# Fitting a nanobody to a DUF6439 family protein

The surface covered by this nanobody was mostly helical, mixing small hydrophobic side chains with polar and charged ones, and it extended onto neighboring loops. It belonged to a DUF6439 family protein from an unclassified Synechococcus. Every structure and outcome here was a computational prediction, with nothing measured at the bench.

Target sequence: MSTLQQWPEASRASAESLHRLLTIDNRNWHAQKSQPQRRGAEQLAAALVQLLDPSNPPNAPLSTQQRQDAIALLESALGWLRGELKDPGCPSHGH

Starting nanobody: QVQLQESGGGLVQAGGSLRLSCAASGSISSIYITGWYRQAPGKEREFVAGINSYGNTYYADSVKGRFTISRDNAKNTVYLQMNSLKPEDTAVYYCAVILYLFYGGGFSDPSVRGYWGQGTQVTVSS

Backbone model:
Amino acid sequence: MSTLQQWPEASRASAESLHRLLTIDNRNWHAQKSQPQRRGAEQLAAALVQLLDPSNPPNAPLSTQQRQDAIALLESALGWLRGELKDPGCPSHGH
Amino acid sequence: QVQLQESGGGLVQAGGSLRLSCAASGSISSIYITGWYRQAPGKEREFVAGINSYGNTYYADSVKGRFTISRDNAKNTVYLQMNSLKPEDTAVYYCAVILYLFYGGGFSDPSVRGYWGQGTQVTVSS
């Protein structure tokens, strides 16, 4: 395959850098878990990392597993952005 | 598809240590967390520890300070160093490669998307 059958150079690395910045870490777990827009953005970045994988050139279909994972991430991100998902530890609202 | 092979379980006295290993076949995308779950008889499977491709580590409160998760990228292997073991740590320990959704939610289903090992028994005698 020629380089024309590849994602633009550094596109995967850029998505990974963004994903890493948005990932909930151990030090900030409680504060970060209560930020639905950040969770949505994190999952969108994770979906990009999956799509831009070098094993998925832009002119070839995703594997079944890669497609299912990308769809699951996108569906979850939509749930956060639409306000359909909540952290169960939000004390101000109960259940 | 990723295959996971666990090792290092066994019988140990309380206060002792064990190191579990999880060797993965194939490449693991940076969107996954690799880690450990455990299940004691009659109980639900629970998260123990995880590590992502960026080096962030996550621990259940019950093991924090006693267990350390680490990765050897050259061997595609994740380790769980278990120190100061207690009888309540007795369980089957499962290596898992899990999709990102799970660790961030607090509402995550224990049956998250991922790949699971066969499990290794850890028994801590008093």

Numbering ran sequentially along each chain, without an antibody scheme. Each variant was compared with its parent, the best design up to that point.

## p.Ile31Thr + p.Phe102Tyr + p.Tyr103Phe

In the binder's CDR1, Ile31 lay against target Ala46, Val49 and Gln50. In CDR3, Phe102 had no steady partner, while Tyr103 hydrogen-bonded to target Trp29 and Glu42. With these replacements, predicted binding went up, and the variant became the parent.

The pose shifted. Thr31 met target His19, Ala46 and Val49 and hydrogen-bonded to Gln50, perhaps suiting a partly polar site. Tyr102 reached target Asp87, and Phe103 settled against Trp29, Lys33 and Asp87. No single replacement could be credited.

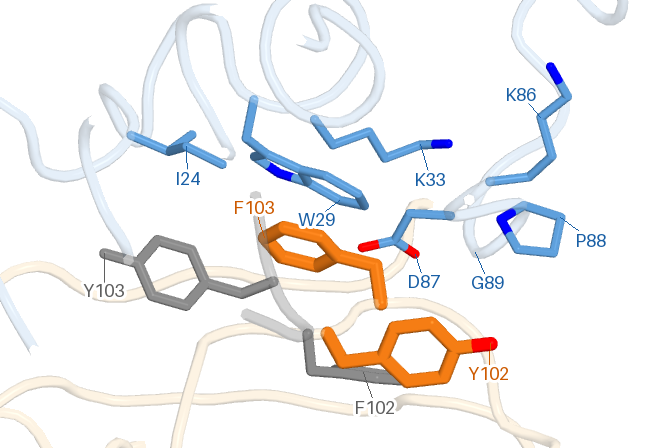
p.Tyr103Phe and p.Phe102Tyr near target Trp29, Lys33 and Asp87, with the old binder laid onto the new pose (old side chains gray, new ones orange, target residues blue). Here and below, any dashes link polar atoms that lie close in one sampled model; only those that persist from model to model count as bonds in the text.

## p.Ser29Gly + p.Thr31Ile + p.Tyr32Asn + p.Leu99Phe

Binder Ser29 grazed target Gln50, Thr31 hydrogen-bonded to it, Tyr32 bonded to Asp69, and Leu99 rested on Asp69 and Leu73. The modeled combination appeared to impair binding severely.

No reliable pose emerged. Disturbing several neighboring contacts at once may have been too much.

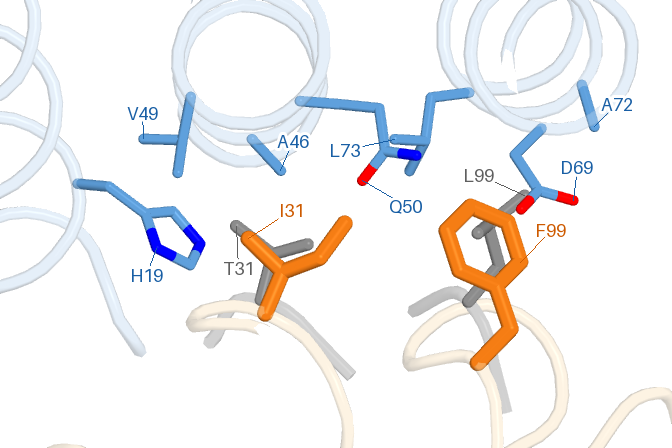
p.Thr31Ile and p.Leu99Phe with target His19, Val49, Gln50, Asp69 and Leu73.

## p.Ser29Val + p.Tyr54Trp + p.Gly104Met

Binder Ser29 brushed target Gln50, and Gly104's backbone bonded to Asp87. In CDR2, Tyr54 lay on target His19 and Arg20, hydrogen-bonding to His19 and the Glu16 backbone. These replacements seemed to diminish predicted affinity sharply.

In a shifted pose, Val29 made only glancing contacts and Met104 none that lasted. Trp54 touched target Arg20 and Thr23 but lost both hydrogen bonds, plausibly for want of tyrosine's hydroxyl.

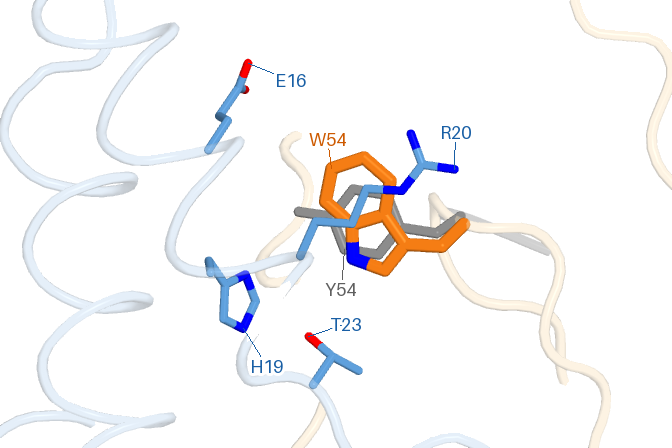
p.Tyr54Trp with target Glu16, His19, Arg20 and Thr23.

## p.Tyr54Gln + p.Leu99His + p.Phe103Leu

Binder Tyr54 engaged target Glu16, His19 and Arg20, Leu99 covered Asp69 and Leu73, and Phe103 met Trp29, Lys33 and Asp87. This variant's predicted affinity was far lower than the parent's.

It could not be placed with confidence. Losing two aromatic rings and making a greasy contact polar probably weakened separate patches together.

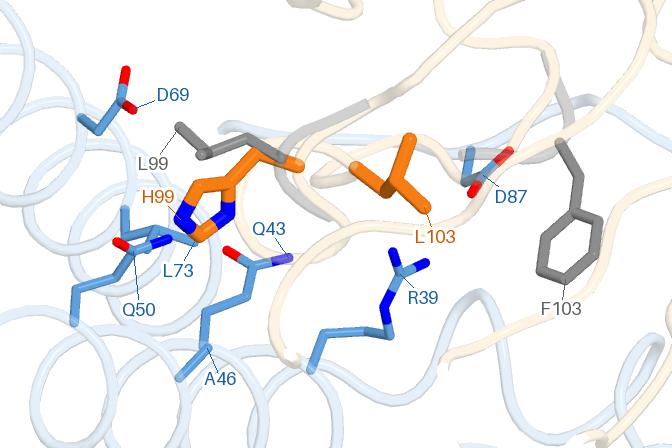
p.Phe103Leu and p.Leu99His near target Asp69, Leu73 and Asp87, with the variant laid onto the earlier design's pose.

## p.Thr31Ile + p.Ile98Leu + p.Arg113Tyr

Binder Thr31 sat among target His19, Ala46, Val49 and Gln50, while Ile98 had no steady contact. CDR3's Arg113 touched target Gln68 and Ala72 and formed a salt bridge with Asp69. With these replacements, computed binding fell steeply.

The pose was too uncertain to interpret, although both Thr31 and Arg113 had supplied polar bonds that might have mattered.

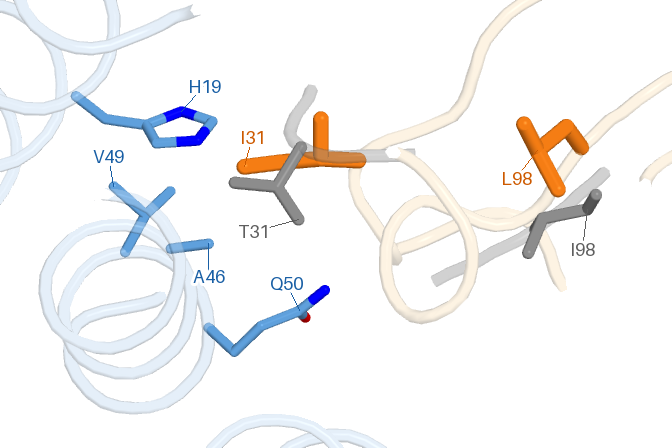
p.Thr31Ile and p.Ile98Leu with target His19, Ala46, Val49 and Gln50.

## p.Arg113Trp

This replacement addressed binder Arg113 alone, with its salt bridge to target Asp69 and hydrogen bond to Gln68. In the model, it appeared to leave binding about the same, and the parent stayed.

Trp113 found no lasting partner. The salt bridge was apparently dispensable, perhaps because exposed charges interact almost as well with water.

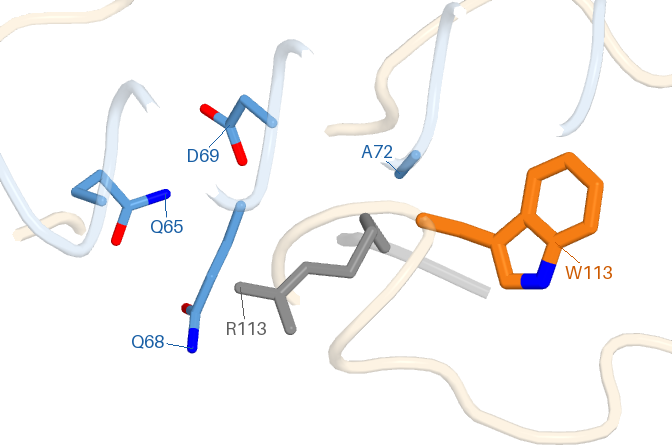
p.Arg113Trp with target Gln65, Gln68, Asp69 and Ala72.

## p.Ser53Gly

Binder Ser53, in CDR2, had no steady contact with the target. Replacing it seemed to enhance predicted affinity, making this variant the parent.

Gly53 made no contact either. Elsewhere, binder Tyr32 took over Thr31's hydrogen bond to target Gln50, and binder Gln1 bonded to target Gln65. Glycine permits unusual backbone angles and may have eased the loop beside Tyr54.

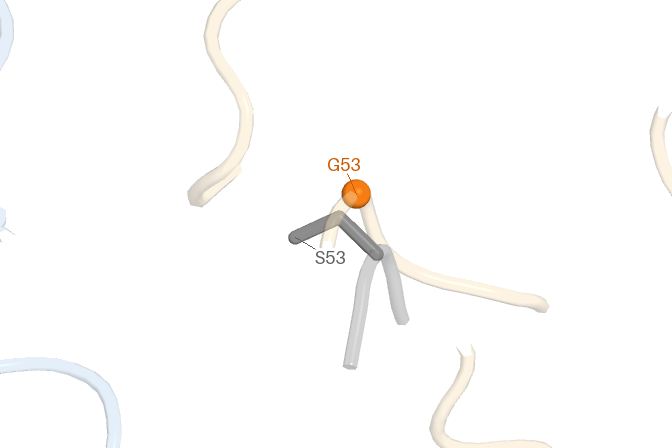
p.Ser53Gly, with no target residue close enough to be drawn.

## p.Ser30Leu + p.Tyr58His + p.Tyr100Leu + p.Phe103Leu

Binder Ser30, Tyr58 and Tyr100 hydrogen-bonded to target Glu16, the Ile24 backbone and Ser76, respectively, while Phe103 leaned on Trp29. The variant's modeled affinity was much lower.

The pose moved and all three bonds vanished. Leu30 still touched target Glu16 and His58 met Trp29, but Leu100 barely reached the target and Leu103 lost hold. Leucine probably replaced neither hydroxyls nor broad rings well.

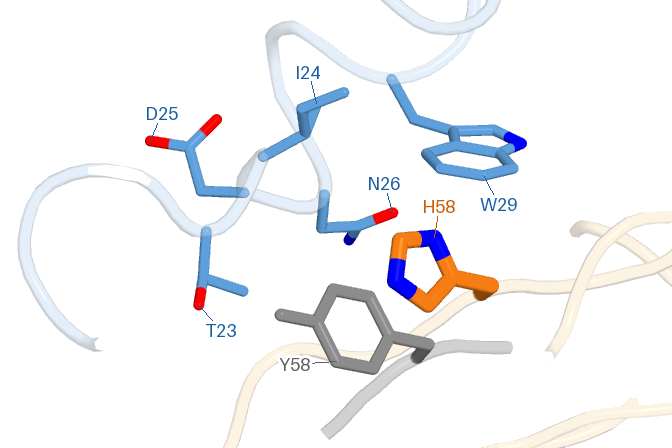
p.Tyr58His with target Ile24, Asn26 and Trp29.

## p.Thr31Ile + p.Pro110Glu + p.Val112Thr

Binder Thr31 nestled against target His19, Ala46 and Val49, whereas CDR3's Pro110 and Val112 had no steady partners. With these replacements, predicted binding dropped a long way.

Ile31 added target Gln50 to its contacts, but the pose shifted and binder Tyr58 and Tyr100 lost packing. Glu110 and Thr112 stayed unengaged, so isoleucine's extra bulk was a plausible cause.

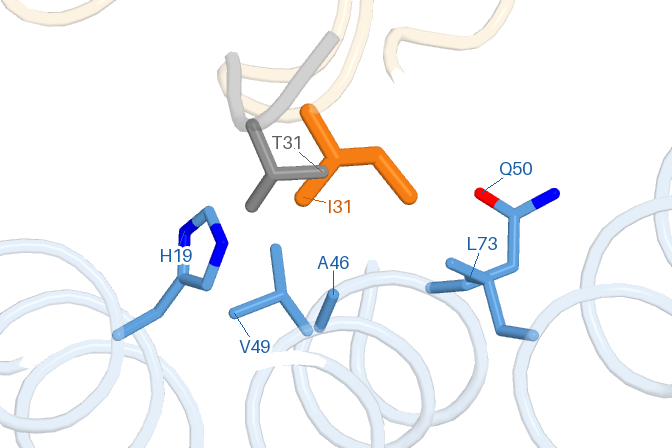
p.Thr31Ile with target His19, Ala46, Val49 and Gln50.

## p.Leu101Ile

In CDR3, binder Leu101 touched target Ile24 and bonded through its backbone to Arg39. Modeling the isomer appeared to impair binding.

Ile101 kept the backbone bond but met target Ala72 in a shifted pose, and binder Tyr54 and Tyr100 each lost a hydrogen bond. Branching nearer the backbone may have reshaped the loop.

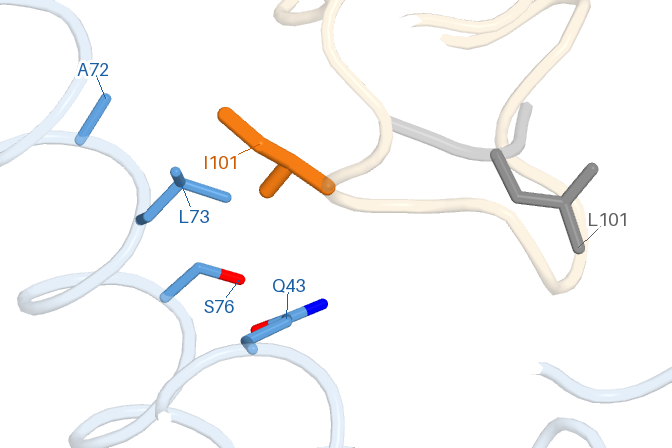
p.Leu101Ile near target Gln43, Ala72, Leu73 and Ser76, with the old binder laid onto the new pose.

## p.Thr31Ile + p.Ile98Leu + p.Arg113Tyr with Gly53

In this parent, binder Thr31 touched target His19, Ala46 and Val49, and neither Ile98 nor Arg113 had a steady partner. The replacements seemed to diminish computed affinity greatly.

Tyr113 reached target Ala72 and Ile31 reached Gln50, while the pose shifted and binder Tyr32 lost its bond to that glutamine. Ile31 may have crowded its neighbor.

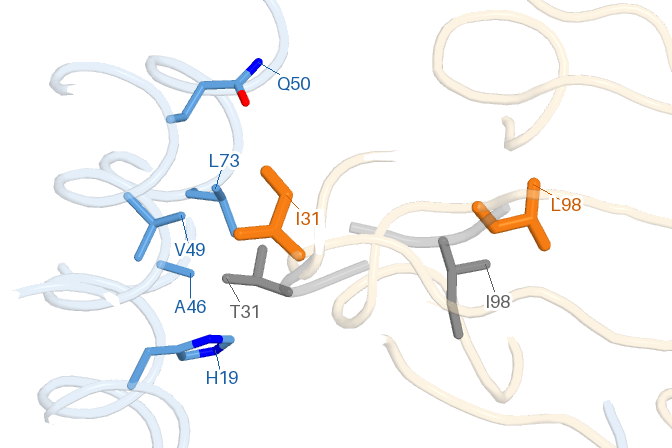
p.Thr31Ile and p.Ile98Leu with target His19, Val49, Gln50 and Leu73.

## p.Ile98Leu + p.Phe103Arg + p.Pro110Glu + p.Val112Thr

Of these CDR3 residues, only Phe103 had a steady target contact, with Trp29. The variant's predicted affinity was higher, and it became the parent.

Arg103 kept that contact and hydrogen-bonded to target Asn26, consistent with arginine's flat, polar tip. The other three remained unengaged. Their tolerance here cast further suspicion on p.Thr31Ile, which had accompanied them earlier.

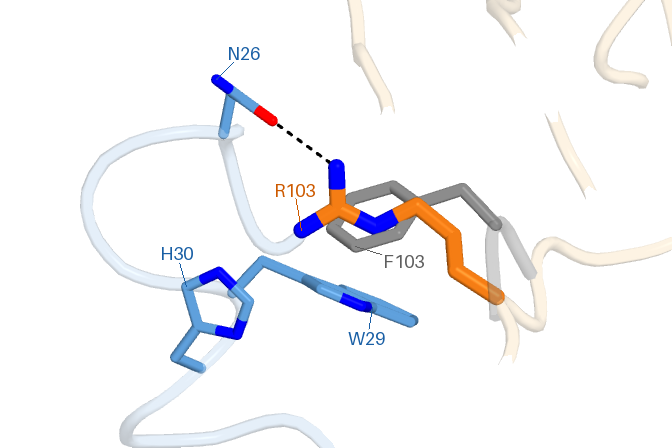
p.Phe103Arg with target Asn26, Trp29 and His30.

## p.Asn52Phe

Binder Asn52, in CDR2, only skimmed target Thr23. With phenylalanine there, predicted binding went down sharply.

Phe52 pressed on target Thr23, but the pose moved and binder Tyr54 lost its bond to the target's Glu16 backbone. The ring was probably too bulky for this spot.

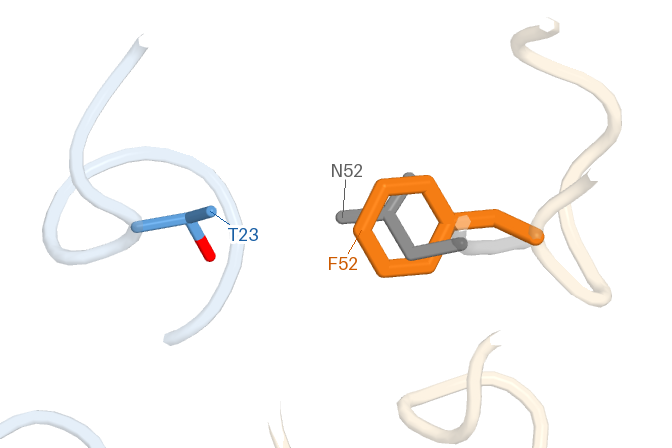
p.Asn52Phe with target Thr23.

## p.Tyr54Arg + p.Tyr100His + p.Gly104Pro + p.Arg113Tyr

Binder Tyr54 held target Glu16, His19 and Arg20, and Tyr100 lay across Gln43, Leu73 and Ser76. Gly104 grazed target Lys33, and Arg113 touched Ala72. The modeled set appeared to impair binding badly.

In a shifted pose, Arg54 bonded to target His19 and Thr23 but not Glu16, and His100 lost Leu73. Pro104 met target Lys33, while Tyr113 barely reached Ala72. Binder Arg103 lost both partners, possibly because proline constrained the adjoining backbone.

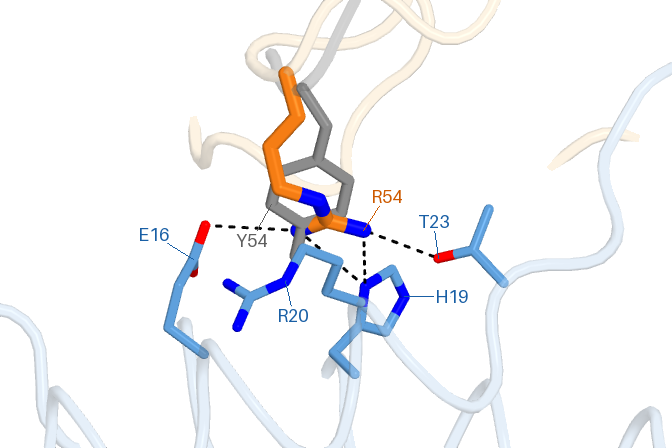
p.Tyr54Arg with target Glu16, His19, Arg20 and Thr23.

## p.Thr31Tyr + p.Asn56Val + p.Leu101Val + p.Gly106Phe

Binder Thr31 touched target His19, Ala46 and Val49, Asn56 brushed Thr23 and Asp25, and Leu101 engaged Trp29 and Arg39. Gly106 had no steady contact. These replacements seemed to diminish predicted affinity heavily.

Val56 met target Asp25 and Phe106 met Trp29, but the pose changed. Tyr31, probably too large for threonine's niche, contacted only target Gln50. Val101, branched like isoleucine, likewise ended up at target Ala72.

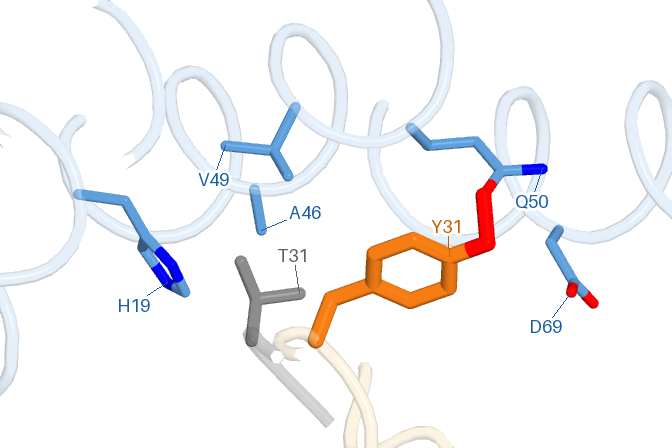
p.Thr31Tyr with target His19, Ala46, Val49 and Gln50.

## p.Tyr32His + p.Leu99Tyr + p.Gly106Met

Binder Tyr32 hydrogen-bonded to target Gln50 and Asp69, Leu99 rested on Asp69 and Leu73, and Gly106 was unengaged. This variant's computed affinity was far below the parent's.

His32 kept only target Gln50, perhaps being too short to bridge both partners. Tyr99 added target Ala72 and Met106 found nothing, while binder Tyr54 lost its bond to target Glu16.

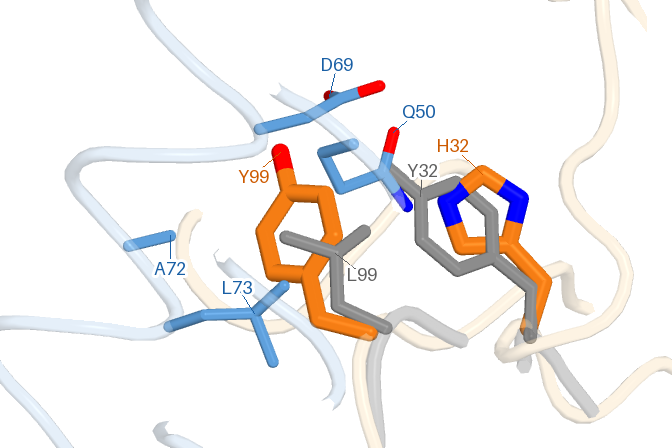
p.Leu99Tyr and p.Tyr32His with target Gln50, Asp69, Ala72 and Leu73.

## p.Thr31Ile + p.Arg103Phe + p.Phe107Ile + p.Glu110Pro

Binder Thr31 occupied its niche beside target Ala46, Arg103 engaged Asn26 and Trp29, Phe107 grazed Trp80, and Glu110 had no steady partner. With these replacements, predicted binding fell markedly.

Phe103 met target Ile24 and Trp29 in a shifted pose, while Ile107 and Pro110 made no lasting contacts. Ile31 again reached target Gln50 as binder Tyr32 lost its bond there, suggesting the same crowding.

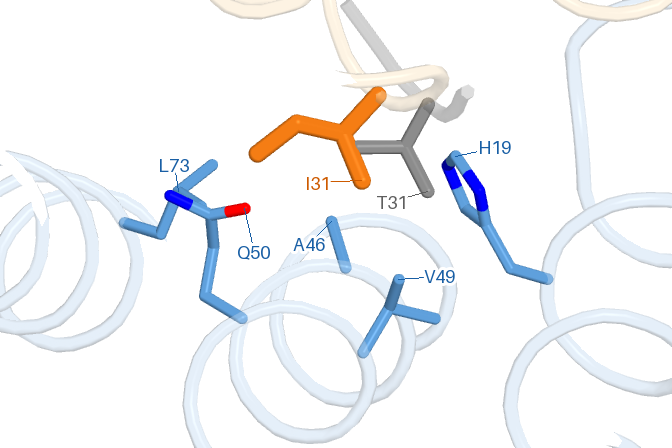
p.Thr31Ile with target His19, Ala46, Val49 and Gln50.

## p.Arg103Phe + p.Ser111Asp + p.Gly114Ala

Binder Arg103 lay on target Trp29 and bonded to Asn26, while Ser111 and Gly114, also in CDR3, lacked steady contacts. The modeled trio appeared to enhance binding and became the parent.

The pose shifted, placing Phe103 against target Trp29, Lys33, Asp87 and Gly89, with a backbone bond to Asp87. Binder Thr57 and Asp61 gained bonds to target Asn26 and His30. Asp111 and Ala114 stayed unengaged but may have shaped the loop, so the credit could not be divided.

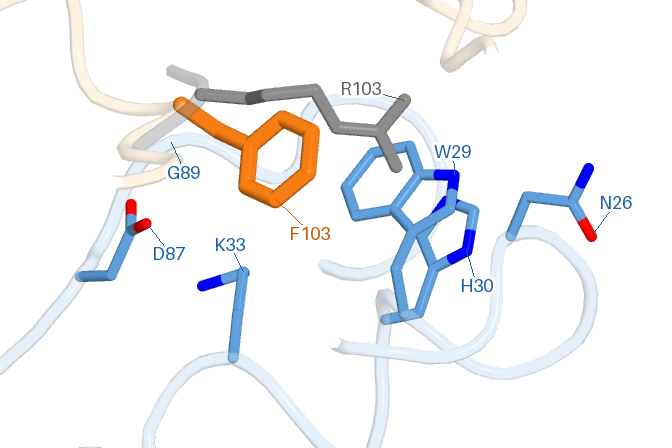
p.Arg103Phe with target Trp29, Lys33, Asp87 and Gly89.

## p.Thr31Ile + p.Phe107Ile + p.Asp111Ser + p.Ala114Gly

Here only binder Thr31 had steady contacts, with target His19, Ala46 and Val49. The replacements seemed to diminish predicted affinity substantially.

Ile31 touched just target Val49 and Gln50, and binder Tyr32 once more lost its bond to Gln50. The other three stayed unengaged, leaving Ile31 the likeliest, though unproven, cause.

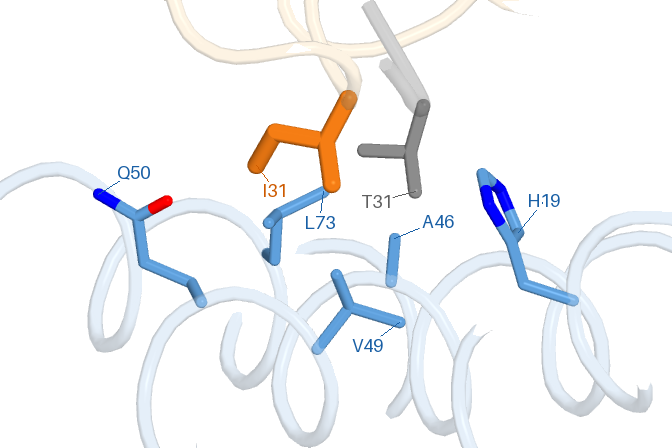
p.Thr31Ile with target His19, Ala46, Val49 and Gln50.

## What the target wanted from a binder

The best design was the p.Arg103Phe + p.Ser111Asp + p.Gly114Ala variant, with a confidently modeled interface and far better predicted binding than the start.

Final sequence: QVQLQESGGGLVQAGGSLRLSCAASGSISSTYITGWYRQAPGKEREFVAGINGYGNTYYADSVKGRFTISRDNAKNTVYLQMNSLKPEDTAVYYCAVLLYLYFGGGFSDEDTRAYWGQGTQVTVSS

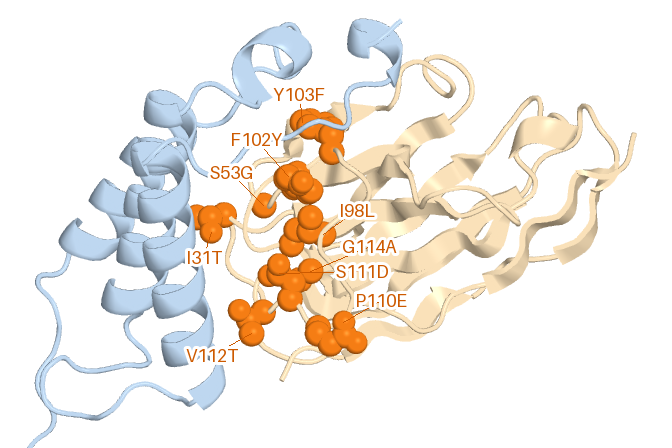
The whole final complex, with the target pale blue, the binder pale orange and side chains that differ from the start as orange spheres.

In CDR1, the predictions favored a small threonine at binder position 31, against target His19, Ala46 and Val49, with Tyr32 bridging target Gln50 and Asp69 and Ser30 bonding to Glu16. In CDR2, they favored glycine at 53 and tyrosines at 54 and 58, suited to bonding with the target backbone at Glu16 and Ile24.

In CDR3, the favored design placed Leu99 on target Leu73, Tyr100 by Gln43 and Ser76, Leu101 on Ile24, and Tyr102 and Gly104 at Asp87. Position 103 seemed to need a flat group against target Trp29, with phenylalanine and arginine each appearing in improved variants. Arg113's salt bridge looked optional.

Single replacements argued against phenylalanine at binder position 52 and isoleucine at 101. Combined replacements, less conclusively, argued against enlarging Thr31, replacing the interface tyrosines or Leu99, and putting leucine at 103. Above all, the predictions disfavored added bulk that gained a local contact while disrupting hydrogen bonds elsewhere.